Interviewer: The target is a Pseudomonas phage tail assembly protein: MPQDINKIPEWLTITADSATIKLSKIVKVNQIETDQLTMRSPTVREVRAATKAAPDDEEQSEMILFASLTDAGQNDLGELSVRDYKRLQAAYFRLVREDRV

The starting nanobody, numbered sequentially along its chain, is: DVQLVESGGGLVQAGGSLRLSCAASGFTDKFDIDYWGRQAPGKGREWVSGILGSFSTTAYASSVKGRFTISRDNAKNTLYLQMNNLKPEDTALYYCARRVYGSGVKTYWGQGTQVTVSS

Predicted structure:
Amino acid sequence: MPQDINKIPEWLTITADSATIKLSKIVKVNQIETDQLTMRSPTVREVRAATKAAPDDEEQSEMILFASLTDAGQNDLGELSVRDYKRLQAAYFRLVREDRV
Amino acid sequence: DVQLVESGGGLVQAGGSLRLSCAASGFTDKFDIDYWGRQAPGKGREWVSGILGSFSTTAYASSVKGRFTISRDNAKNTLYLQMNNLKPEDTALYYCARRVYGSGVKTYWGQGTQVTVSS
Repeated sequence: MPQDINKIPEWLTITADSATIKLSKIVKVNQIETDQLTMRSPTVREVRAATKAAPDDEEQSEMILFASLTDAGQNDLGELSVRDYKRLQAAYFRLVREDRV
Repeated sequence: DVQLVESGGGLVQAGGSLRLSCAASGFTDKFDIDYWGRQAPGKGREWVSGILGSFSTTAYASSVKGRFTISRDNAKNTLYLQMNNLKPEDTALYYCARRVYGSGVKTYWGQGTQVTVSS
């Protein structure tokens, strides 16, 4: 479902520095059961580090970055439902987009 | 040299459709977001729609959601904006942008393509 950037979904709480994402089901992250993840706003250094780790693989670079930003394992993120992974992408988009272009 | 070149603008009657293209060339660094912005006469710039590369997640301003569709053809390195049910308030210079992570963070902009919607 495409995102309306001007409306905050009920499963998302966003601040200047982070986003809290309510997941659609309970998952295991870092061996702990949870129904939410918190994603930090990325720094330039973090984006570059993820890019360097997988320079020819956009999907892997994103997975590495999201794992770092949520303090989760890549395997844990890989086990999320597509629906829940798309929630992370929507959160990331809102954290990094420019409000005025 | 990196370049973004928009095309597909023009004059159209309200209710009509246009498809904008943005051809990218010369980019060697990683990017994460391509997007469209617009600037209406006498107004500030407005973010219109963006697409996140790896999983094709899209987002839209409320004013265009349901009417505009962003897409990207990776083989042609081209970003698209399909604009349907156009309204006079959509009249603006439309430009594409790409955020790139090279030695630093830099956003590249095209020069824009004019869309004029008559009533």

Designer: Every structure and outcome here is computed, and none has been confirmed by experiment.

Interviewer: The first step changes binder Phe31 to Val in CDR1 and Leu52 to Trp in CDR2. Phe31 grazes target Glu58, and Leu52 rests against target Gln89 and Tyr92. Is affinity enhanced over the start?

Designer: No, it is predicted to be diminished, so the start remains the current lead. The variant has no reliable placement, leaving the cause unclear.

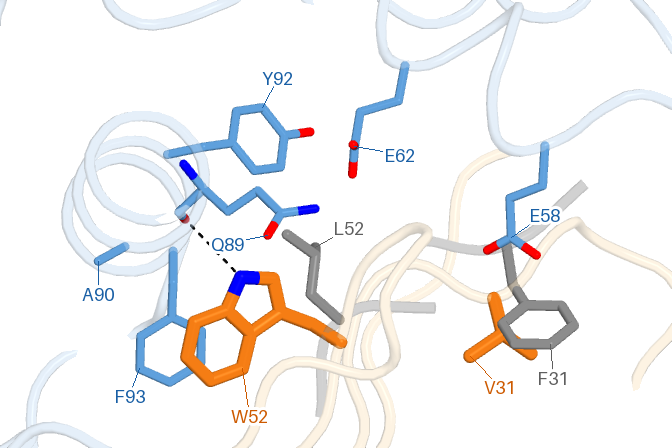
Binder Phe31 to Val and Leu52 to Trp, with old side chains gray, new ones orange, and target residues including Glu58, Gln89 and Tyr92 blue. Each close-up shows one of several predicted models, with close polar atoms joined by dashes; a bond that most other predictions lack is treated as absent in the text.

Interviewer: Next is binder Lys30 to Gln in CDR1. The lysine lies against target Thr51 and Glu58. Does this variant bind less well?

Designer: Yes, less well in the prediction, and it is dropped. Its position is uncertain, though losing a positive charge near target Glu58 may matter.

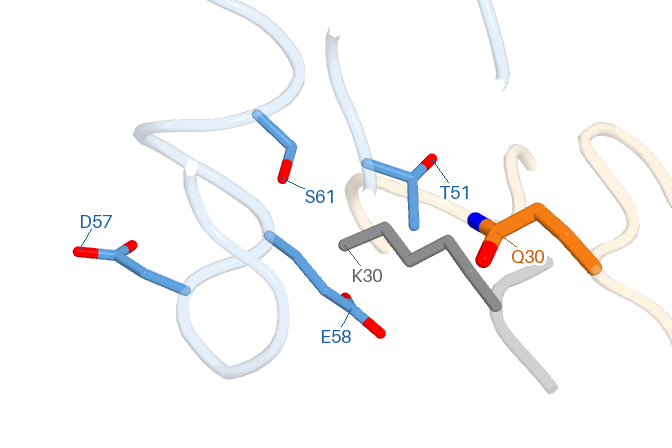
Binder Lys30 to Gln, with target Thr51, Glu58 and Ser61.

Interviewer: In CDR3, binder Tyr101 contacts target Val47. Predict the consequence of Tyr101 to Ile.

Designer: Probably stronger engagement, making this the current lead. Isoleucine keeps that contact, and a compact hydrophobic side chain may fit the helix more easily.

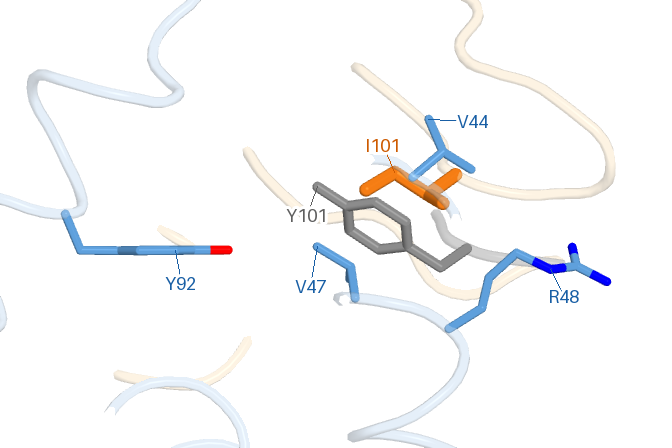
Binder Tyr101 to Ile, with target Val44, Val47 and Arg48.

Interviewer: Now binder Lys30 to Gly and, in CDR2, Thr57 to Phe. The old residues touch target Thr51 and Phe93, respectively. True or false: binding stays about equal?

Designer: False; predicted binding is worse, and neither change stays. Phe57 reaches target Gln3, Gln89, Ala90 and Phe93, but Gly30 makes no lasting contact. Losing the lysine may outweigh the added packing.

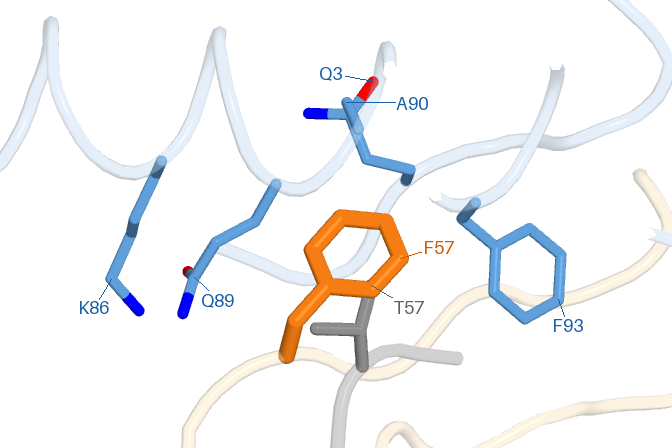
Binder Thr57 to Phe, with target Gln3, Gln89, Ala90 and Phe93.

Interviewer: Take binder Ile101 to Thr with Ser103 to Arg, both in CDR3. Ile101 meets target Val47, and Ser103 brushes target Arg48. Is this variant worse at binding?

Designer: No, it is predicted to be better, and both carry forward. Thr101 only skims target Val44 and Val47, as Arg103 does target Arg48. Binder Lys30 gains hydrogen bonds to target Ser61 and the Ala54 backbone, so the benefit may be indirect.

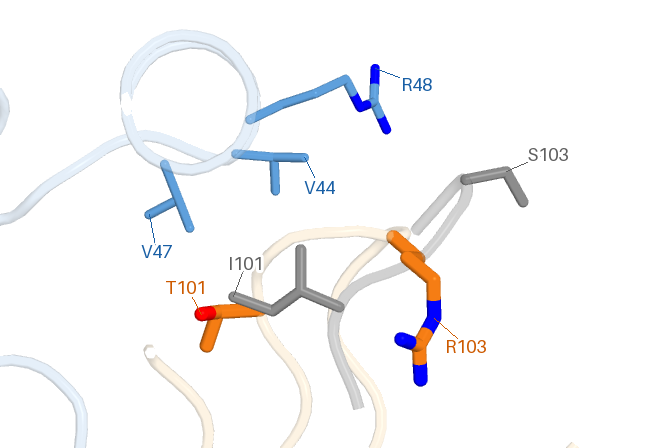
Binder Ile101 to Thr and Ser103 to Arg, with target Val44, Val47 and Arg48.

Interviewer: Next come binder Lys30 to Ser and Thr101 to Ile. Lys30 touches target Glu58 and hydrogen-bonds to Ser61 and the Ala54 and Pro55 backbones; Thr101 skims target Val44 and Val47. Is affinity enhanced?

Designer: No, predicted affinity is greatly diminished, and the current lead stands. No dependable pose emerges, but serine may be too short to replace the lysine's bonds.

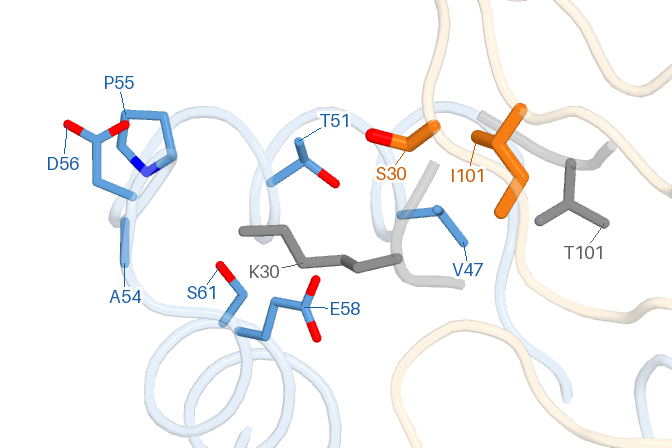
Binder Lys30 to Ser and Thr101 to Ile, laid onto the earlier pose, with target Val47, Ala54, Pro55 and Ser61.

Interviewer: What about binder Thr57 to Phe with Thr101 to Ile? Thr57 sits against target Gln89 and Phe93, and Thr101 lightly touches target Val44 and Val47. Does this bind less well?

Designer: No, it is expected to bind better and becomes the current lead. Phe57 adds target Gln3 and Ala90, while Ile101 settles against target Val47 and Val96. Broader nonpolar contact probably helps. Both changes appear in earlier losing pairs, which casts suspicion on the Lys30 replacements there.

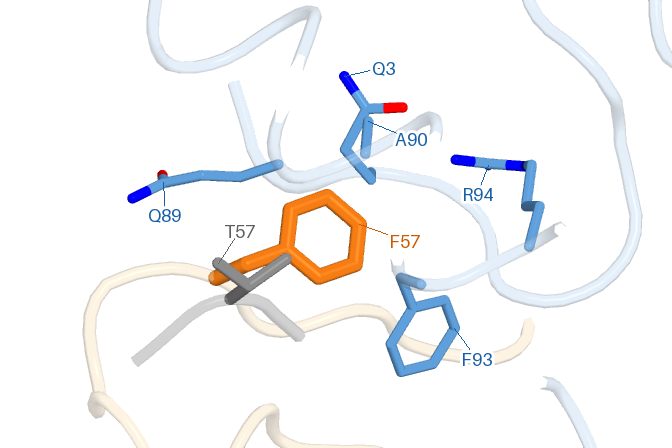
Binder Thr57 to Phe, with target Gln3, Gln89, Ala90 and Phe93.

Interviewer: In CDR1, binder Tyr35 touches target Ile5 and Glu98, hydrogen-bonding to the latter's backbone. What do you predict for Tyr35 to Lys?

Designer: Probably much weaker engagement, so tyrosine stays. Lysine bonds to the backbone of target Arg100 instead. A flexible, charged chain seems a poor substitute for the ring, even near a glutamate.

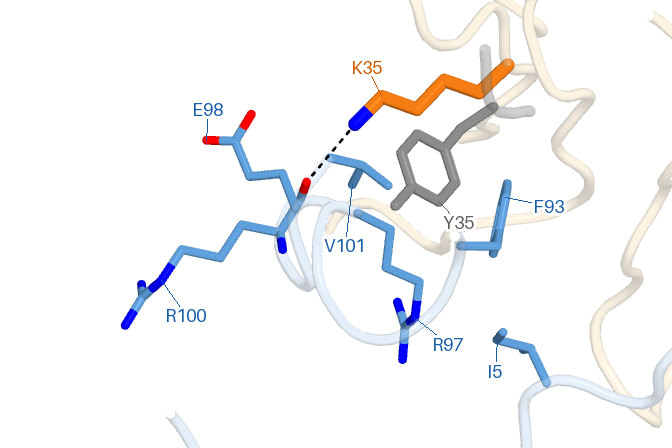
Binder Tyr35 to Lys, with target Ile5, Glu98 and Arg100.

Interviewer: Now binder Phe31 to Leu and, in CDR2, Phe55 to Arg. Phe31 at this point contacts target Val47, Ala50, Ser61, Glu62, Leu65 and Tyr92, while Phe55 has no consistent partner. True or false: binding is about equal?

Designer: False; modelled binding is better, and both are kept. Leu31 nestles against target Val47, Ser61, Glu62 and Leu65, its backbone still bonding to Tyr92. Arg55 forms a salt bridge with target Glu59. Either the fit or the charge pairing could be responsible.

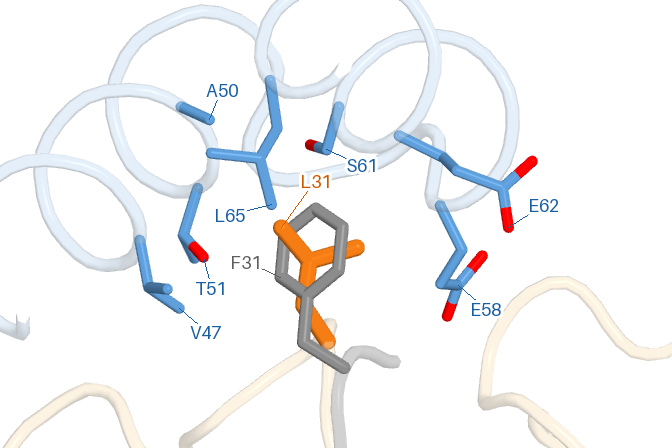
Binder Phe31 to Leu, with target Val47, Ser61, Glu62 and Leu65.

Interviewer: In CDR3, take binder Arg99 to Tyr and Arg103 to Glu. Arg99 hydrogen-bonds to the backbone of target Val96 and Arg97 and forms a salt bridge with Glu98; Arg103 grazes target Val44 and Arg48. Is binding worse?

Designer: Yes, far worse by prediction, so both are discarded. Tyr99 touches only target Val96, and Glu103 remains peripheral. Losing Arg99's polar bonds is the likelier cause.

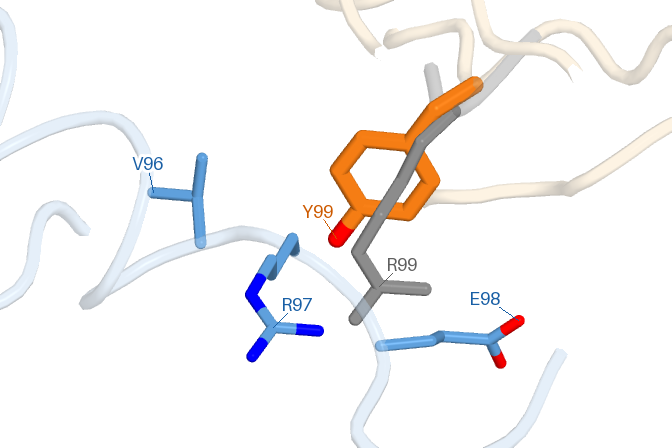
Binder Arg99 to Tyr, with target Val96, Arg97 and Glu98.

Interviewer: This step pairs binder Ala59 to Gln, in CDR2, with Arg103 to Trp. Ala59 lies against target Gln3, Ile5 and Phe93, and Arg103 brushes target Val44 and Arg48. Is affinity enhanced?

Designer: No, computed affinity is sharply diminished, and neither stays. Trp103 meets target Arg48 and Lys52, but Gln59 only skims target Ile5, Phe93 and Arg94. Glutamine may be too large for alanine's niche, though the two effects cannot be separated.

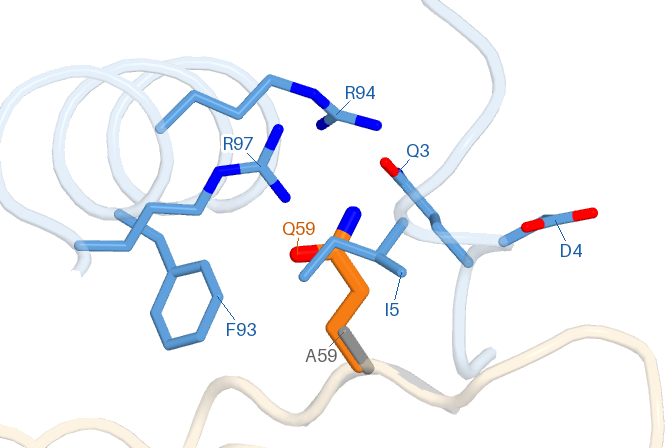
Binder Ala59 to Gln, with target Gln3, Ile5 and Phe93.

Interviewer: Binder Tyr35 now contacts target Phe93 and Glu98, still bonding to the Glu98 backbone. Does Tyr35 to Phe bind less well?

Designer: Yes, less well as modelled, so tyrosine remains. Phe35 hardly reaches target Glu98 and cannot make that bond, suggesting that the hydroxyl helps hold the target's tail.

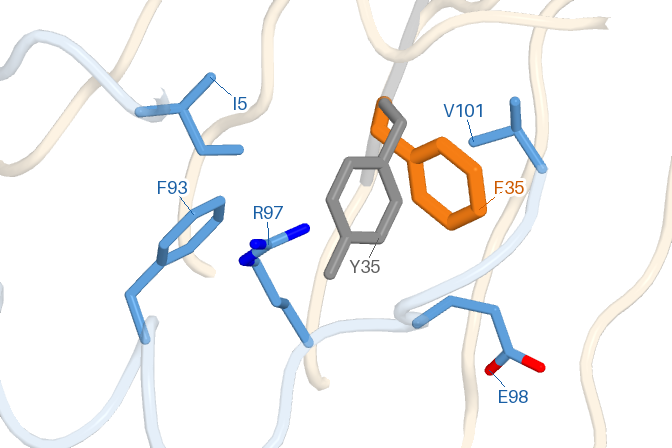
Binder Tyr35 to Phe, with target Phe93 and Glu98.

Interviewer: Consider binder Arg99 to Tyr alone, where arginine bonds to target Val96, Arg97 and Glu98. Predict the consequence.

Designer: Probably far weaker engagement, and arginine stays. Tyrosine touches the same residues without the hydrogen bonds or salt bridge, so contact alone appears insufficient.

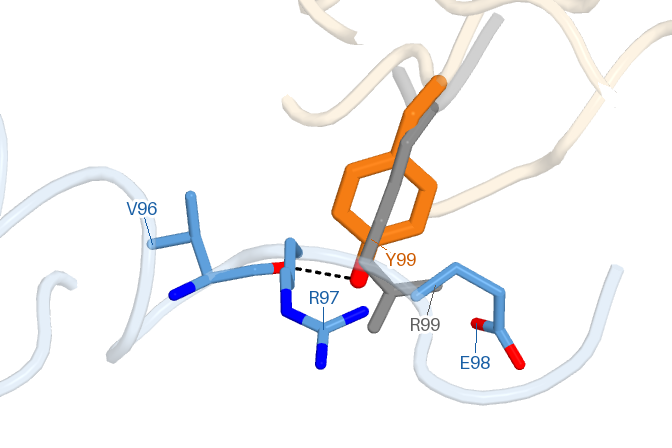
Binder Arg99 to Tyr, with target Val96, Arg97 and Glu98.

Interviewer: Binder Leu31 sits among target Val47, Ser61, Glu62 and Leu65, its backbone bonded to Tyr92. True or false: Leu31 to Ile binds about equally?

Designer: False; it is predicted to bind far worse and is set aside. Ile31 holds no stable contact. The two are isomers, so branching next to the backbone probably spoils the fit or the loop's shape.

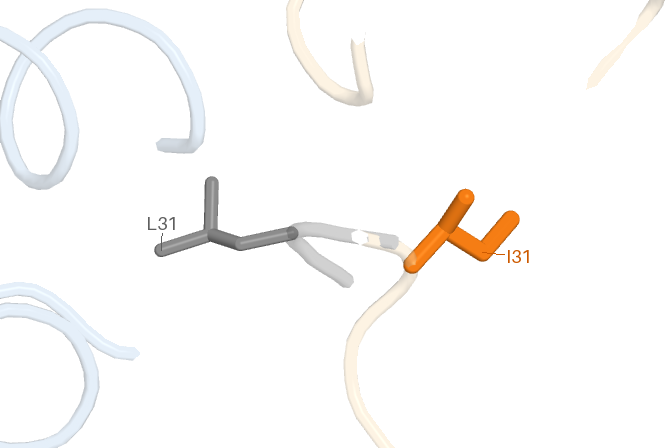
Binder Leu31 to Ile, with the old binder laid onto the new pose and no target residue near enough to draw.

Interviewer: Next are binder Leu52 to Val and Arg55 to Leu. Leu52 touches target Gln89, Tyr92 and Phe93, and Arg55 pairs with target Glu59. Is binding worse?

Designer: Yes, much worse in the prediction, so neither carries forward. The shorter Val52 loses target Gln89, and Leu55 touches target Glu62 with no salt bridge. Either loss could contribute.

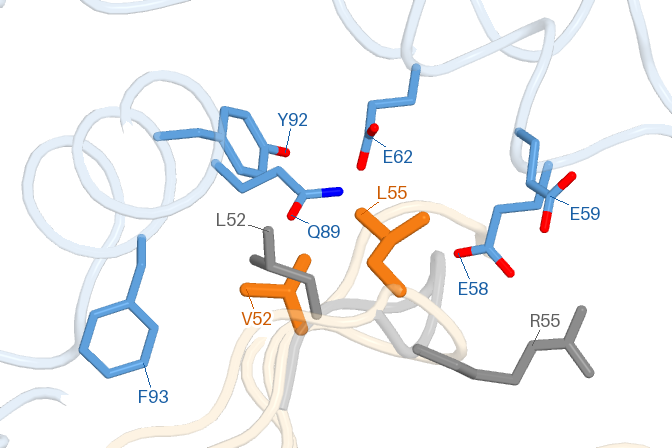
Binder Leu52 to Val and Arg55 to Leu, with target Glu59, Glu62, Gln89 and Tyr92.

Interviewer: In CDR1, binder Ile33 rests on target Phe93 and Val96. Does Ile33 to Leu enhance affinity?

Designer: No, expected affinity is diminished, and isoleucine stays. Leu33 keeps target Phe93 but trades Val96 for Arg97, while binder Leu31 loses contacts. The altered shape may shift the loop.

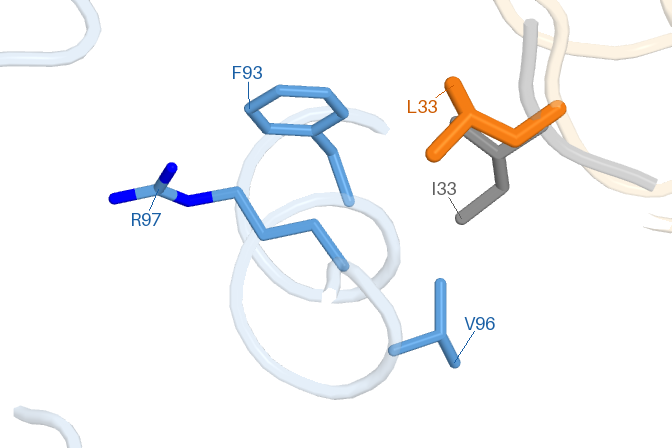
Binder Ile33 to Leu, with target Phe93, Val96 and Arg97.

Interviewer: Now binder Lys30 to Ser with Leu31 to Ile. Lys30 meets target Thr51 and Glu58, and Leu31 occupies the patch around target Val47 and Leu65. Does this bind less well?

Designer: Yes, far less well by prediction, leaving the current lead in place. Ser30 just grazes target Thr51, and Ile31 again lacks a steady partner, which alone could explain the drop.

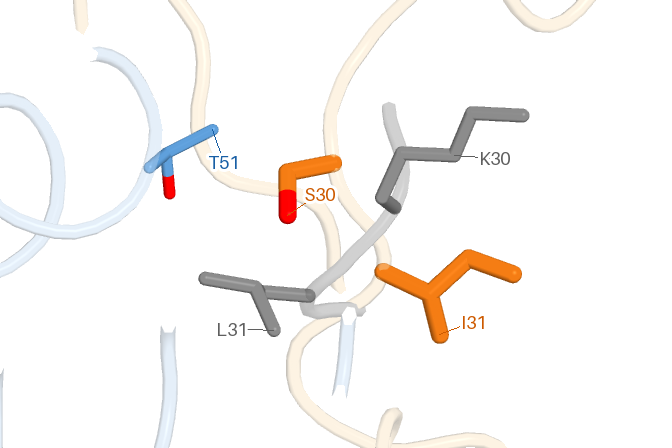
Binder Lys30 to Ser and Leu31 to Ile, with the old binder laid onto the new pose and target Thr51 drawn.

Interviewer: Take binder Arg99 to Tyr with Ile101 to Pro. Arg99 bonds to target Val96, Arg97 and Glu98, and Ile101 touches target Val47 and Val96. What is your prediction?

Designer: Probably weaker engagement, so neither is kept. Tyr99 retains only target Val96, and Pro101 only target Val47. The missing arginine bonds likely hurt, but the contacts don't explain why the loss is milder than with Tyr99 alone.

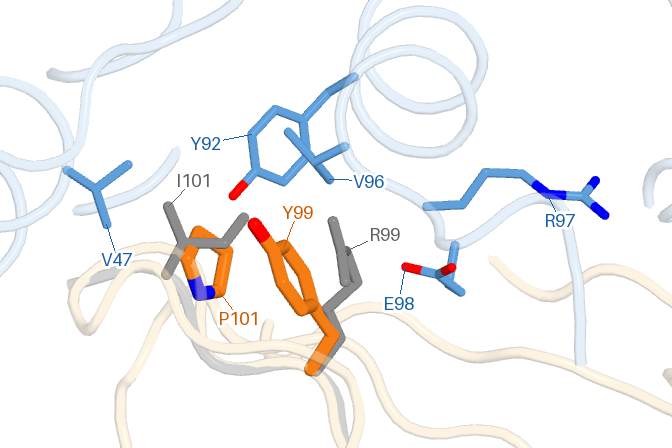
Binder Arg99 to Tyr and Ile101 to Pro, with target Val47, Val96, Arg97 and Glu98.

Interviewer: Which design ranks highest overall?

Designer: The one carrying binder Phe31 to Leu, Phe55 to Arg, Thr57 to Phe, Tyr101 to Ile and Ser103 to Arg. Its interface is confidently modelled, and it is predicted to bind far better than the start: DVQLVESGGGLVQAGGSLRLSCAASGFTDKLDIDYWGRQAPGKGREWVSGILGSRSFTAYASSVKGRFTISRDNAKNTLYLQMNNLKPEDTALYYCARRVIGRGVKTYWGQGTQVTVSS

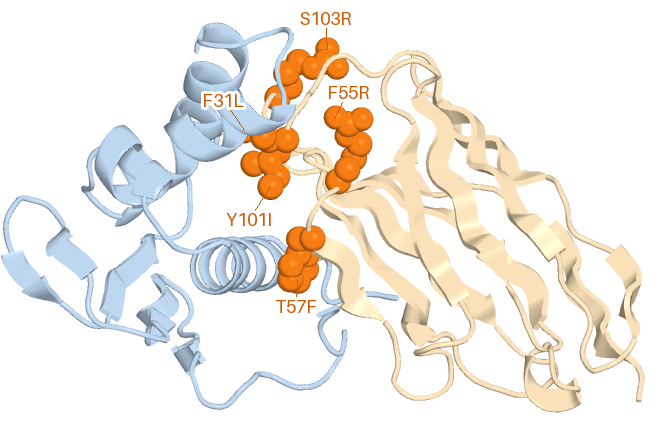
The whole final complex, with the target pale blue, the binder pale orange and side chains that differ from the start as orange spheres.

Interviewer: What does this target want from a binder?

Designer: The predictions favor closely fitted hydrophobic side chains against its helices. Binder Leu31 sits by target Val47 and Leu65, and binder Ile33, Leu52, Phe57 and the small Ala59 surround target Phe93. At binder position 101, isoleucine is preferred to tyrosine.

They also favor polar partners for the target's glutamates: binder Lys30 near target Glu58, binder Arg55 against target Glu59, and binder Arg99 and the Tyr35 hydroxyl holding the tail at target Glu98, alongside framework Trp47 and Trp109. The support for Leu52, Arg55, Phe57 and Ala59 comes only from paired changes.

On the binder, the predictions argue against replacing Lys30 or Arg99, removing the Tyr35 hydroxyl, or treating leucine and isoleucine as interchangeable at positions 31 and 33.